# Designing an antibody Fv against a Panacea domain-containing protein

The target is a Panacea domain-containing protein from the Terrabacteria group.

Target sequence: MHSVLNVARYVVEHCPDLTAMKLEKLVYYCQSWALVWDGKPLFKEDFEAWANGPVCPALYKTHIHQFSISNDFLKDYQGDFDEDELETMNAVIKFYGNKNAIYLSELTHKERPWKETRGDLPLGSRSNKVIPELLMQDYYGGL

Starting Fv, numbered sequentially along each chain: VH: DVQLQESGPSLVKPSQTLSLTCSVTGDSITSWFWSWIRKFPGNRLEYMGYVDFFGDAGYNPSLKSRISITRDTSKNQYYLDLNSVTTEDTATYYCANKTMRYWGQGTLVTVSA VL: DIVLTQSPATLSVTPGNSVSLSCRASQSVNDNLHWYQQKSHESPRLLIKYADTLESGIPSRFRGRGRGTRFRLSINSVETEDFGMYFCQQRRSGPATFGGGTKLEIK

Every structure and every effect on binding described here is a computed prediction, not a measurement.

## The VH loops and the target helices

The first design changes F to Y at position 33 of VH, in CDR-H1, where the phenylalanine rests against target W37, E87 and A91. The edit is predicted to be very harmful. Tyrosine keeps those neighbours and adds a hydrogen bond to the E87 backbone, so the contacts do not explain the loss. The starting Fv remains the baseline, the best design so far, on which each new design is built.

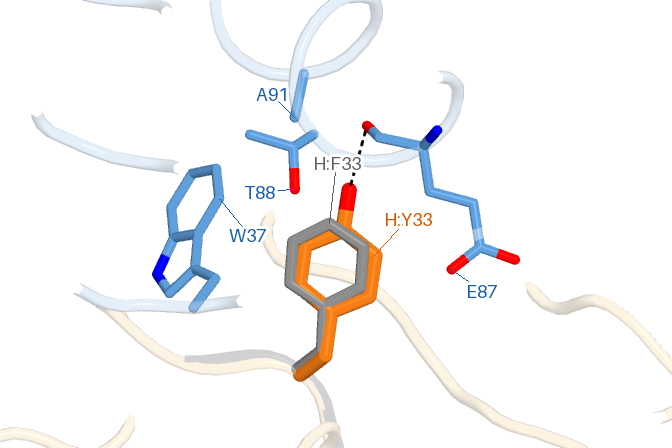
F to Y at position 33 of VH, with the old side chain gray, the new one orange, and target W37, E87, T88 and A91 blue. The close-ups each come from a single predicted structure, whose polar contacts are dashed; the text counts only contacts that most of the models share.

The next design combines S to Y at position 31 and K to N at position 98, both in VH. S31 hydrogen-bonds to target W37 and L143. K98, in CDR-H3, forms salt bridges with target D38 and E87 and hydrogen bonds with T88 and the D84 backbone. Together the edits are predicted to be very harmful, and both are dropped. The complex cannot be modelled reliably. Losing a positive charge among acidic residues is a plausible cause, but the bulky tyrosine could also contribute.

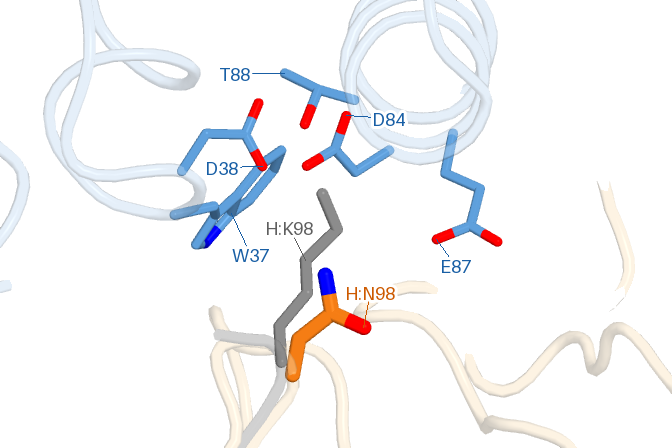
K to N at position 98 of VH, beside target D38, D84, E87 and T88.

## The target's acidic loop and the W37 patch

Another design pairs F to L at position 53 of VH with R to N at position 92 of VL. F53, in CDR-H2, lies against target W37 and F95. R92, in CDR-L3, makes salt bridges with target D80 and D82 and hydrogen-bonds to the backbone of that loop. The pair is predicted to be harmless but brings no gain, so the baseline stands. Leucine retains only W37, while asparagine gives up the salt bridges but still touches D82 and keeps a backbone hydrogen bond to E83. The lost contacts may be dispensable, or offset by new ones from VH K98 and VL R91.

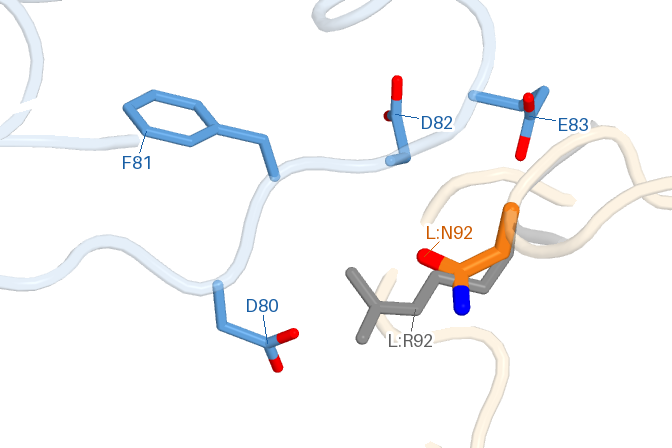
R to N at position 92 of VL, beside target D80, F81, D82 and E83.

In CDR-L1, N to F at position 30 of VL replaces a residue that only grazes target D80 and D82. This is predicted to be harmful and is not kept. The ring makes scant contact with D80, and nearby the links from VL D31 to target K40 and from VL N32 to target D84 disappear. A hydrophobic ring probably has little to offer these carboxylates and may unsettle its neighbours.

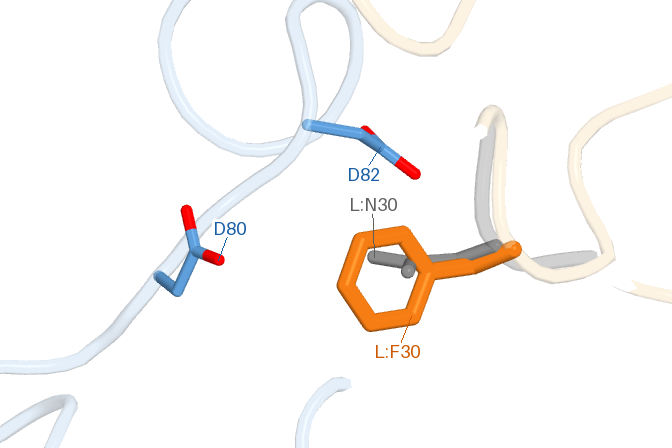
N to F at position 30 of VL, near target D80 and D82.

The following design makes W to L at position 32 of VH together with N to R at position 30 of VL. The tryptophan sits against target V36 and W37, and the asparagine is at the fringe of D80 and D82. The combination is predicted to be helpful and becomes the baseline. VL R30 forms salt bridges with both aspartates and a hydrogen bond to the D80 backbone. VH L32 hardly reaches W37, but VH T30 and S31 gain hydrogen bonds to the backbone of target L143 and G141, respectively. Charge pairing and a resettled CDR-H1 are both reasonable explanations, and this design cannot separate them.

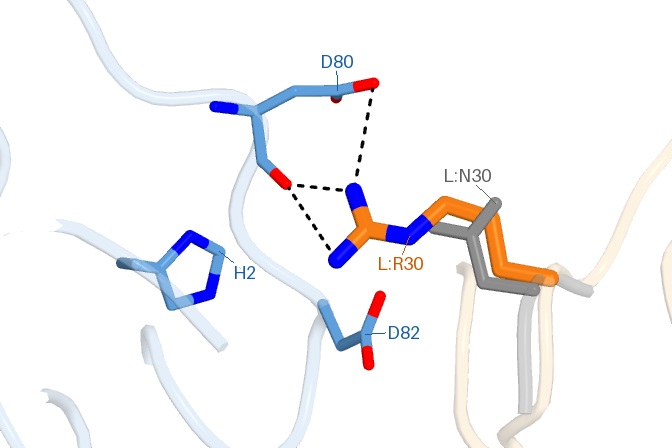
N to R at position 30 of VL, with target H2, D80 and D82.

## Around target D84 and E87

Y to N at position 50 of VH replaces a CDR-H2 ring that leans on target E87. The prediction is that this is harmful, so tyrosine stays. Asparagine hydrogen-bonds to E87, but the contacts that VH T30 and S31 have just gained at the target's C-terminal end are lost. The ring's bulk may help hold VH in position in a way that a small polar group cannot.

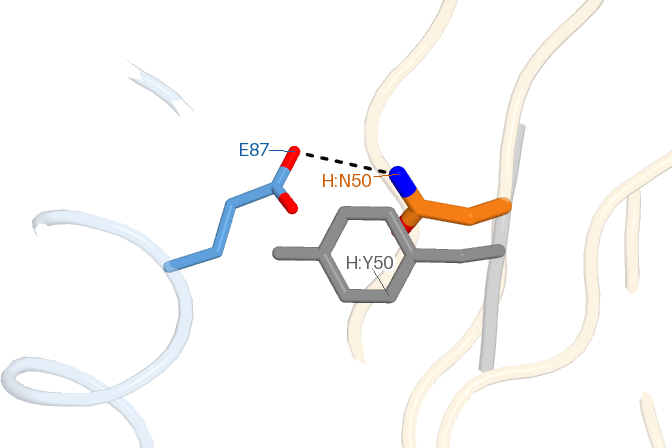
Y to N at position 50 of VH, next to target E87.

F to Y at position 33 of VH now returns on the current baseline, where the phenylalanine contacts target W37 and E87. Here it is predicted to be harmful and is set aside. Tyrosine still meets W37 but trades packing against E87 for a hydrogen bond. Since it loses on both backgrounds, accommodating the hydroxyl may cost more than its hydrogen bond returns.

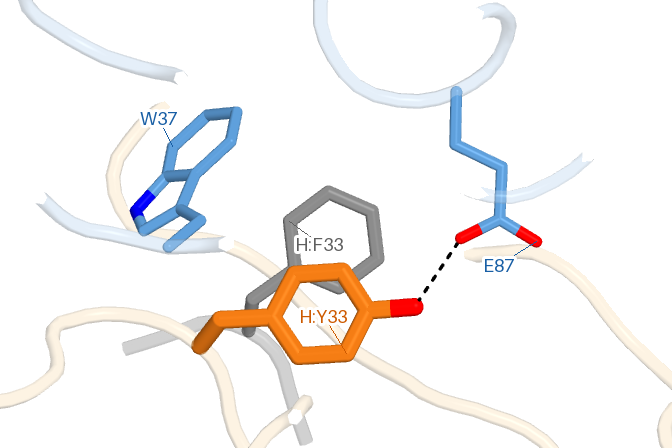
F to Y at position 33 of VH, with target W37 and E87.

In CDR-L3, R to H at position 91 of VL alters a residue that lies against target D84 and forms a salt bridge with it. This edit is predicted to be harmless, and with no real advantage it is not adopted. Histidine loses the salt bridge but touches target E83 and D84 and hydrogen-bonds to E87, while VH F54 gains contact with target W33 and Y96. These new interactions may make up for the missing charge.

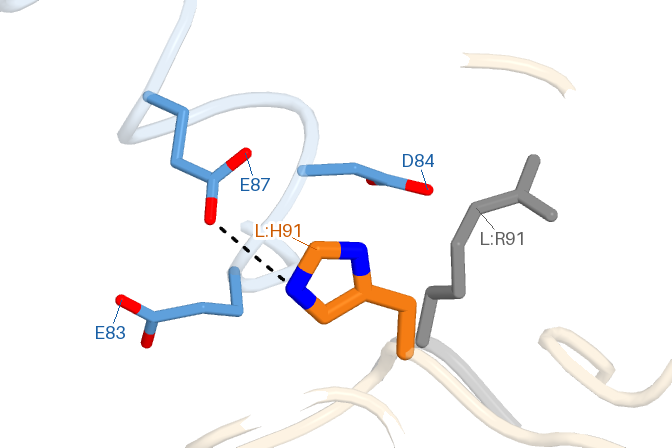
R to H at position 91 of VL, with target E83, D84 and E87.

R to F at position 91 of VL replaces the same partner of target D84. The change is predicted to be very harmful, and arginine is retained. No dependable binding arrangement emerges. Read alongside histidine, the result suggests that this acidic site accepts a ring that can hydrogen-bond, but not a purely hydrophobic one.

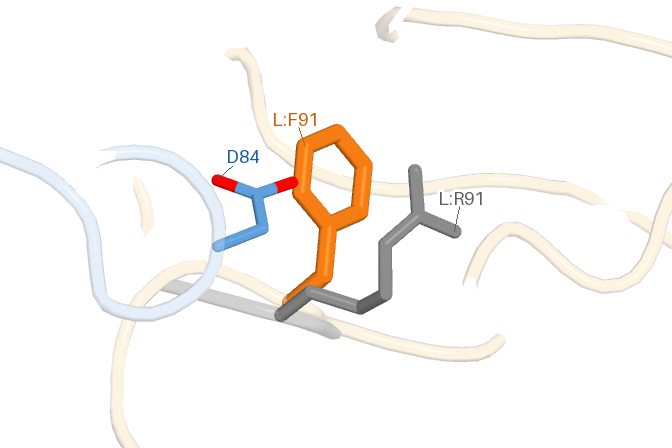
R to F at position 91 of VL, overlaid on the baseline structure near target D84.

Next comes K to L at position 98 of VH. In the baseline, the lysine runs alongside target W37, pairs with D38 and E87, and hydrogen-bonds to T88 and the D84 backbone. Leucine is predicted to be very harmful and is rejected. The placement of the Fv becomes too uncertain to read contacts from. Leucine offers hydrocarbon surface, but presumably leaves the surrounding acids without a partner.

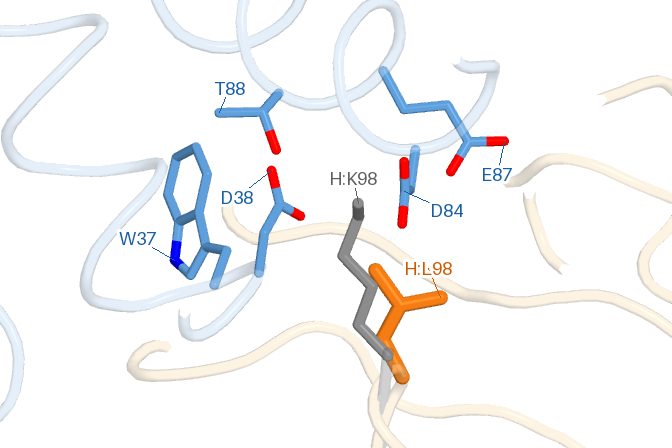
K to L at position 98 of VH, among target W37, D38, D84, E87 and T88.

## CDR-H1 and CDR-L1

L to K at position 32 of VH changes a residue that just brushes target W37. The edit is predicted to be neutral, leaving leucine in the baseline. Lysine hydrogen-bonds to the backbone of target G141, and VH F53 and F54 gain some packing, but VH T30 and S31 lose bonds to the target's C-terminal end. Gains and losses appear to cancel.

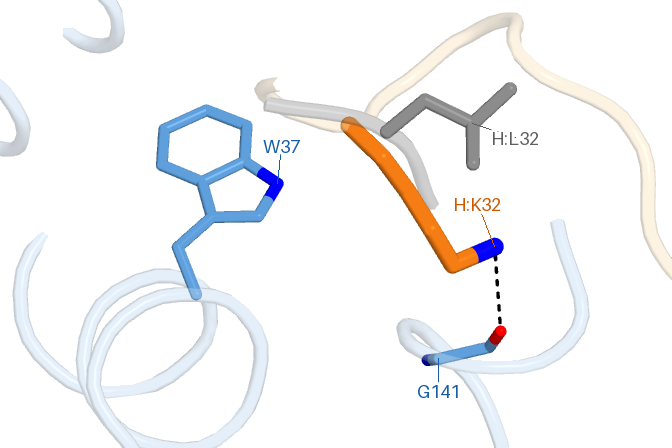
L to K at position 32 of VH, near target W37 and G141.

A VL design joins N to L at position 32 with G to K at position 94. N32 hydrogen-bonds to target D82 and D84, whereas G94, in CDR-L3, scarcely meets E83. These edits are predicted to be harmful together, and neither is carried forward. Leucine touches D82 without hydrogen bonding, lysine rests on E83 without a salt bridge, and VL R30 loses its salt bridge to D82. A disrupted polar network is the likely reason, although either edit could be responsible.

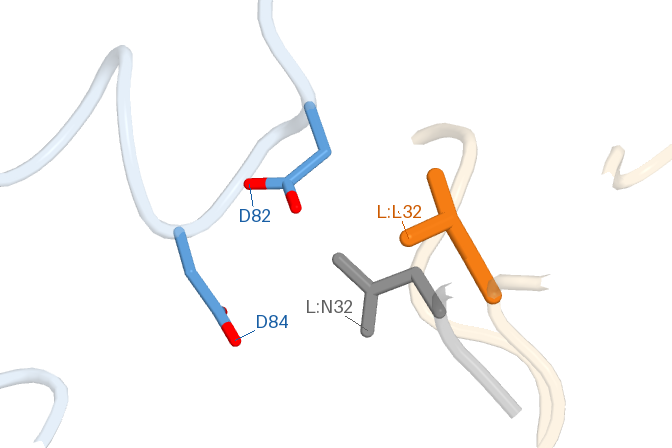
N to L at position 32 of VL, beside target D82 and D84.

## CDR-H3 and CDR-H2

K to Q at position 98 of VH puts a neutral amide in place of the charge between target D38 and E87. It is predicted to be very harmful, so the baseline is unchanged. The modelled complex is too doubtful to interpret, but the outcome suggests that a long, hydrogen-bonding side chain is not enough here.

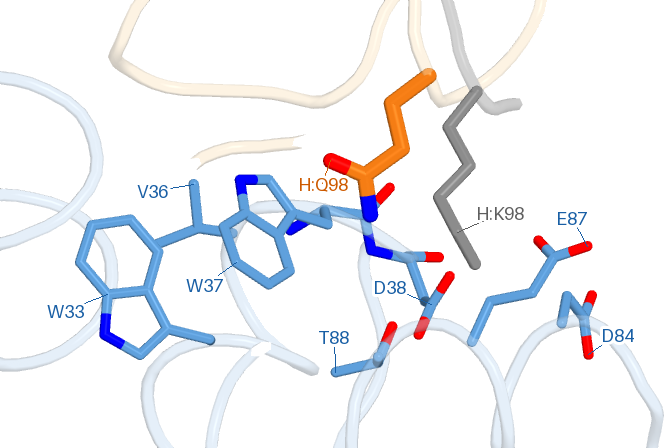
K to Q at position 98 of VH, overlaid on the baseline structure near target W37, D38, D84, E87 and T88.

K to G at position 98 of VH removes altogether the side chain that reaches target D38, E87 and T88. This too is predicted to be very harmful and is discarded, again without a trustworthy structure. Polar, hydrophobic and minimal replacements all fare badly, which points to lysine's positive charge as the feature they lack.

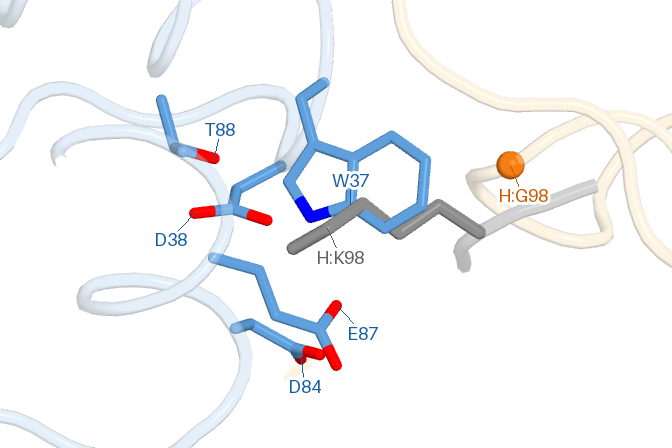
K to G at position 98 of VH, among target W37, D38, D84, E87 and T88.

D to T at position 52 of VH edits a CDR-H2 residue that sits against target A91. The edit is predicted to be very helpful and enters the baseline. Threonine contacts target W37, its neighbour VH F54 gains packing against target W33 and V92, and VH S31 adds a hydrogen bond to the backbone of target Y140. Removing a carboxylate from beside a hydrophobic patch, on an already acidic surface, probably lets the loop settle more closely.

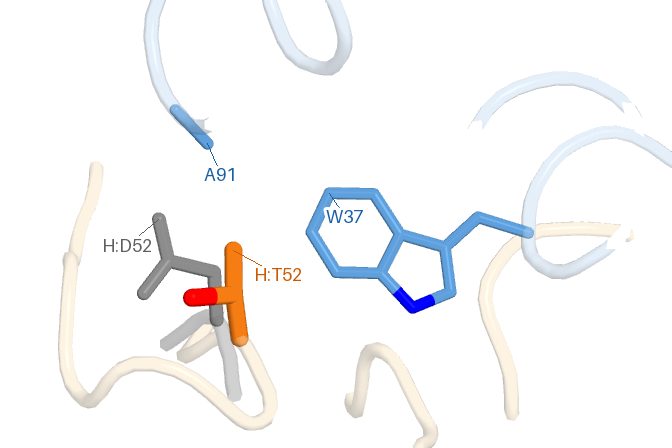
D to T at position 52 of VH, with target W37 and A91.

## The whole interface

The best design overall carries W to L at position 32 and D to T at position 52 of VH, plus N to R at position 30 of VL. Its predicted binding is far better than that of the starting Fv.

Final sequence: VH: DVQLQESGPSLVKPSQTLSLTCSVTGDSITSLFWSWIRKFPGNRLEYMGYVTFFGDAGYNPSLKSRISITRDTSKNQYYLDLNSVTTEDTATYYCANKTMRYWGQGTLVTVSA VL: DIVLTQSPATLSVTPGNSVSLSCRASQSVRDNLHWYQQKSHESPRLLIKYADTLESGIPSRFRGRGRGTRFRLSINSVETEDFGMYFCQQRRSGPATFGGGTKLEIK

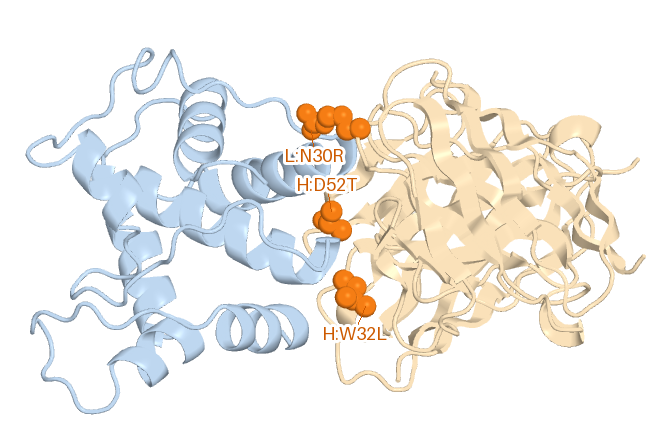
The final complex, with the target pale blue, the Fv pale orange, and side chains that differ from the start as orange spheres.

The predictions favor positive charges and hydrogen-bond donors opposite the target's acids. The clearest requirement is VH K98, beside target D38, D84 and T88. Along target D80 to D84, they favor arginine or histidine at VL 91 and, on evidence from paired edits, arginine at VL 30 and asparagine at VL 32.

Around target W37 and the helix bearing E87 to F95, they favor uncharged packing: phenylalanine at VH 33, tyrosine at VH 50 and a small threonine at VH 52. VH F54 covers the hydrophobic patch and VH S31 holds the target's C-terminal backbone, though neither is tested alone. VH 32 accepts leucine or lysine, and VH 53 and VL 92 tolerate their joint replacement.

The predictions argue against neutralizing VH 98, placing aspartate at VH 52, adding a hydroxyl at VH 33, swapping the ring at VH 50 for a small amide, or presenting phenylalanine to the acidic stretch from VL 30 or 91.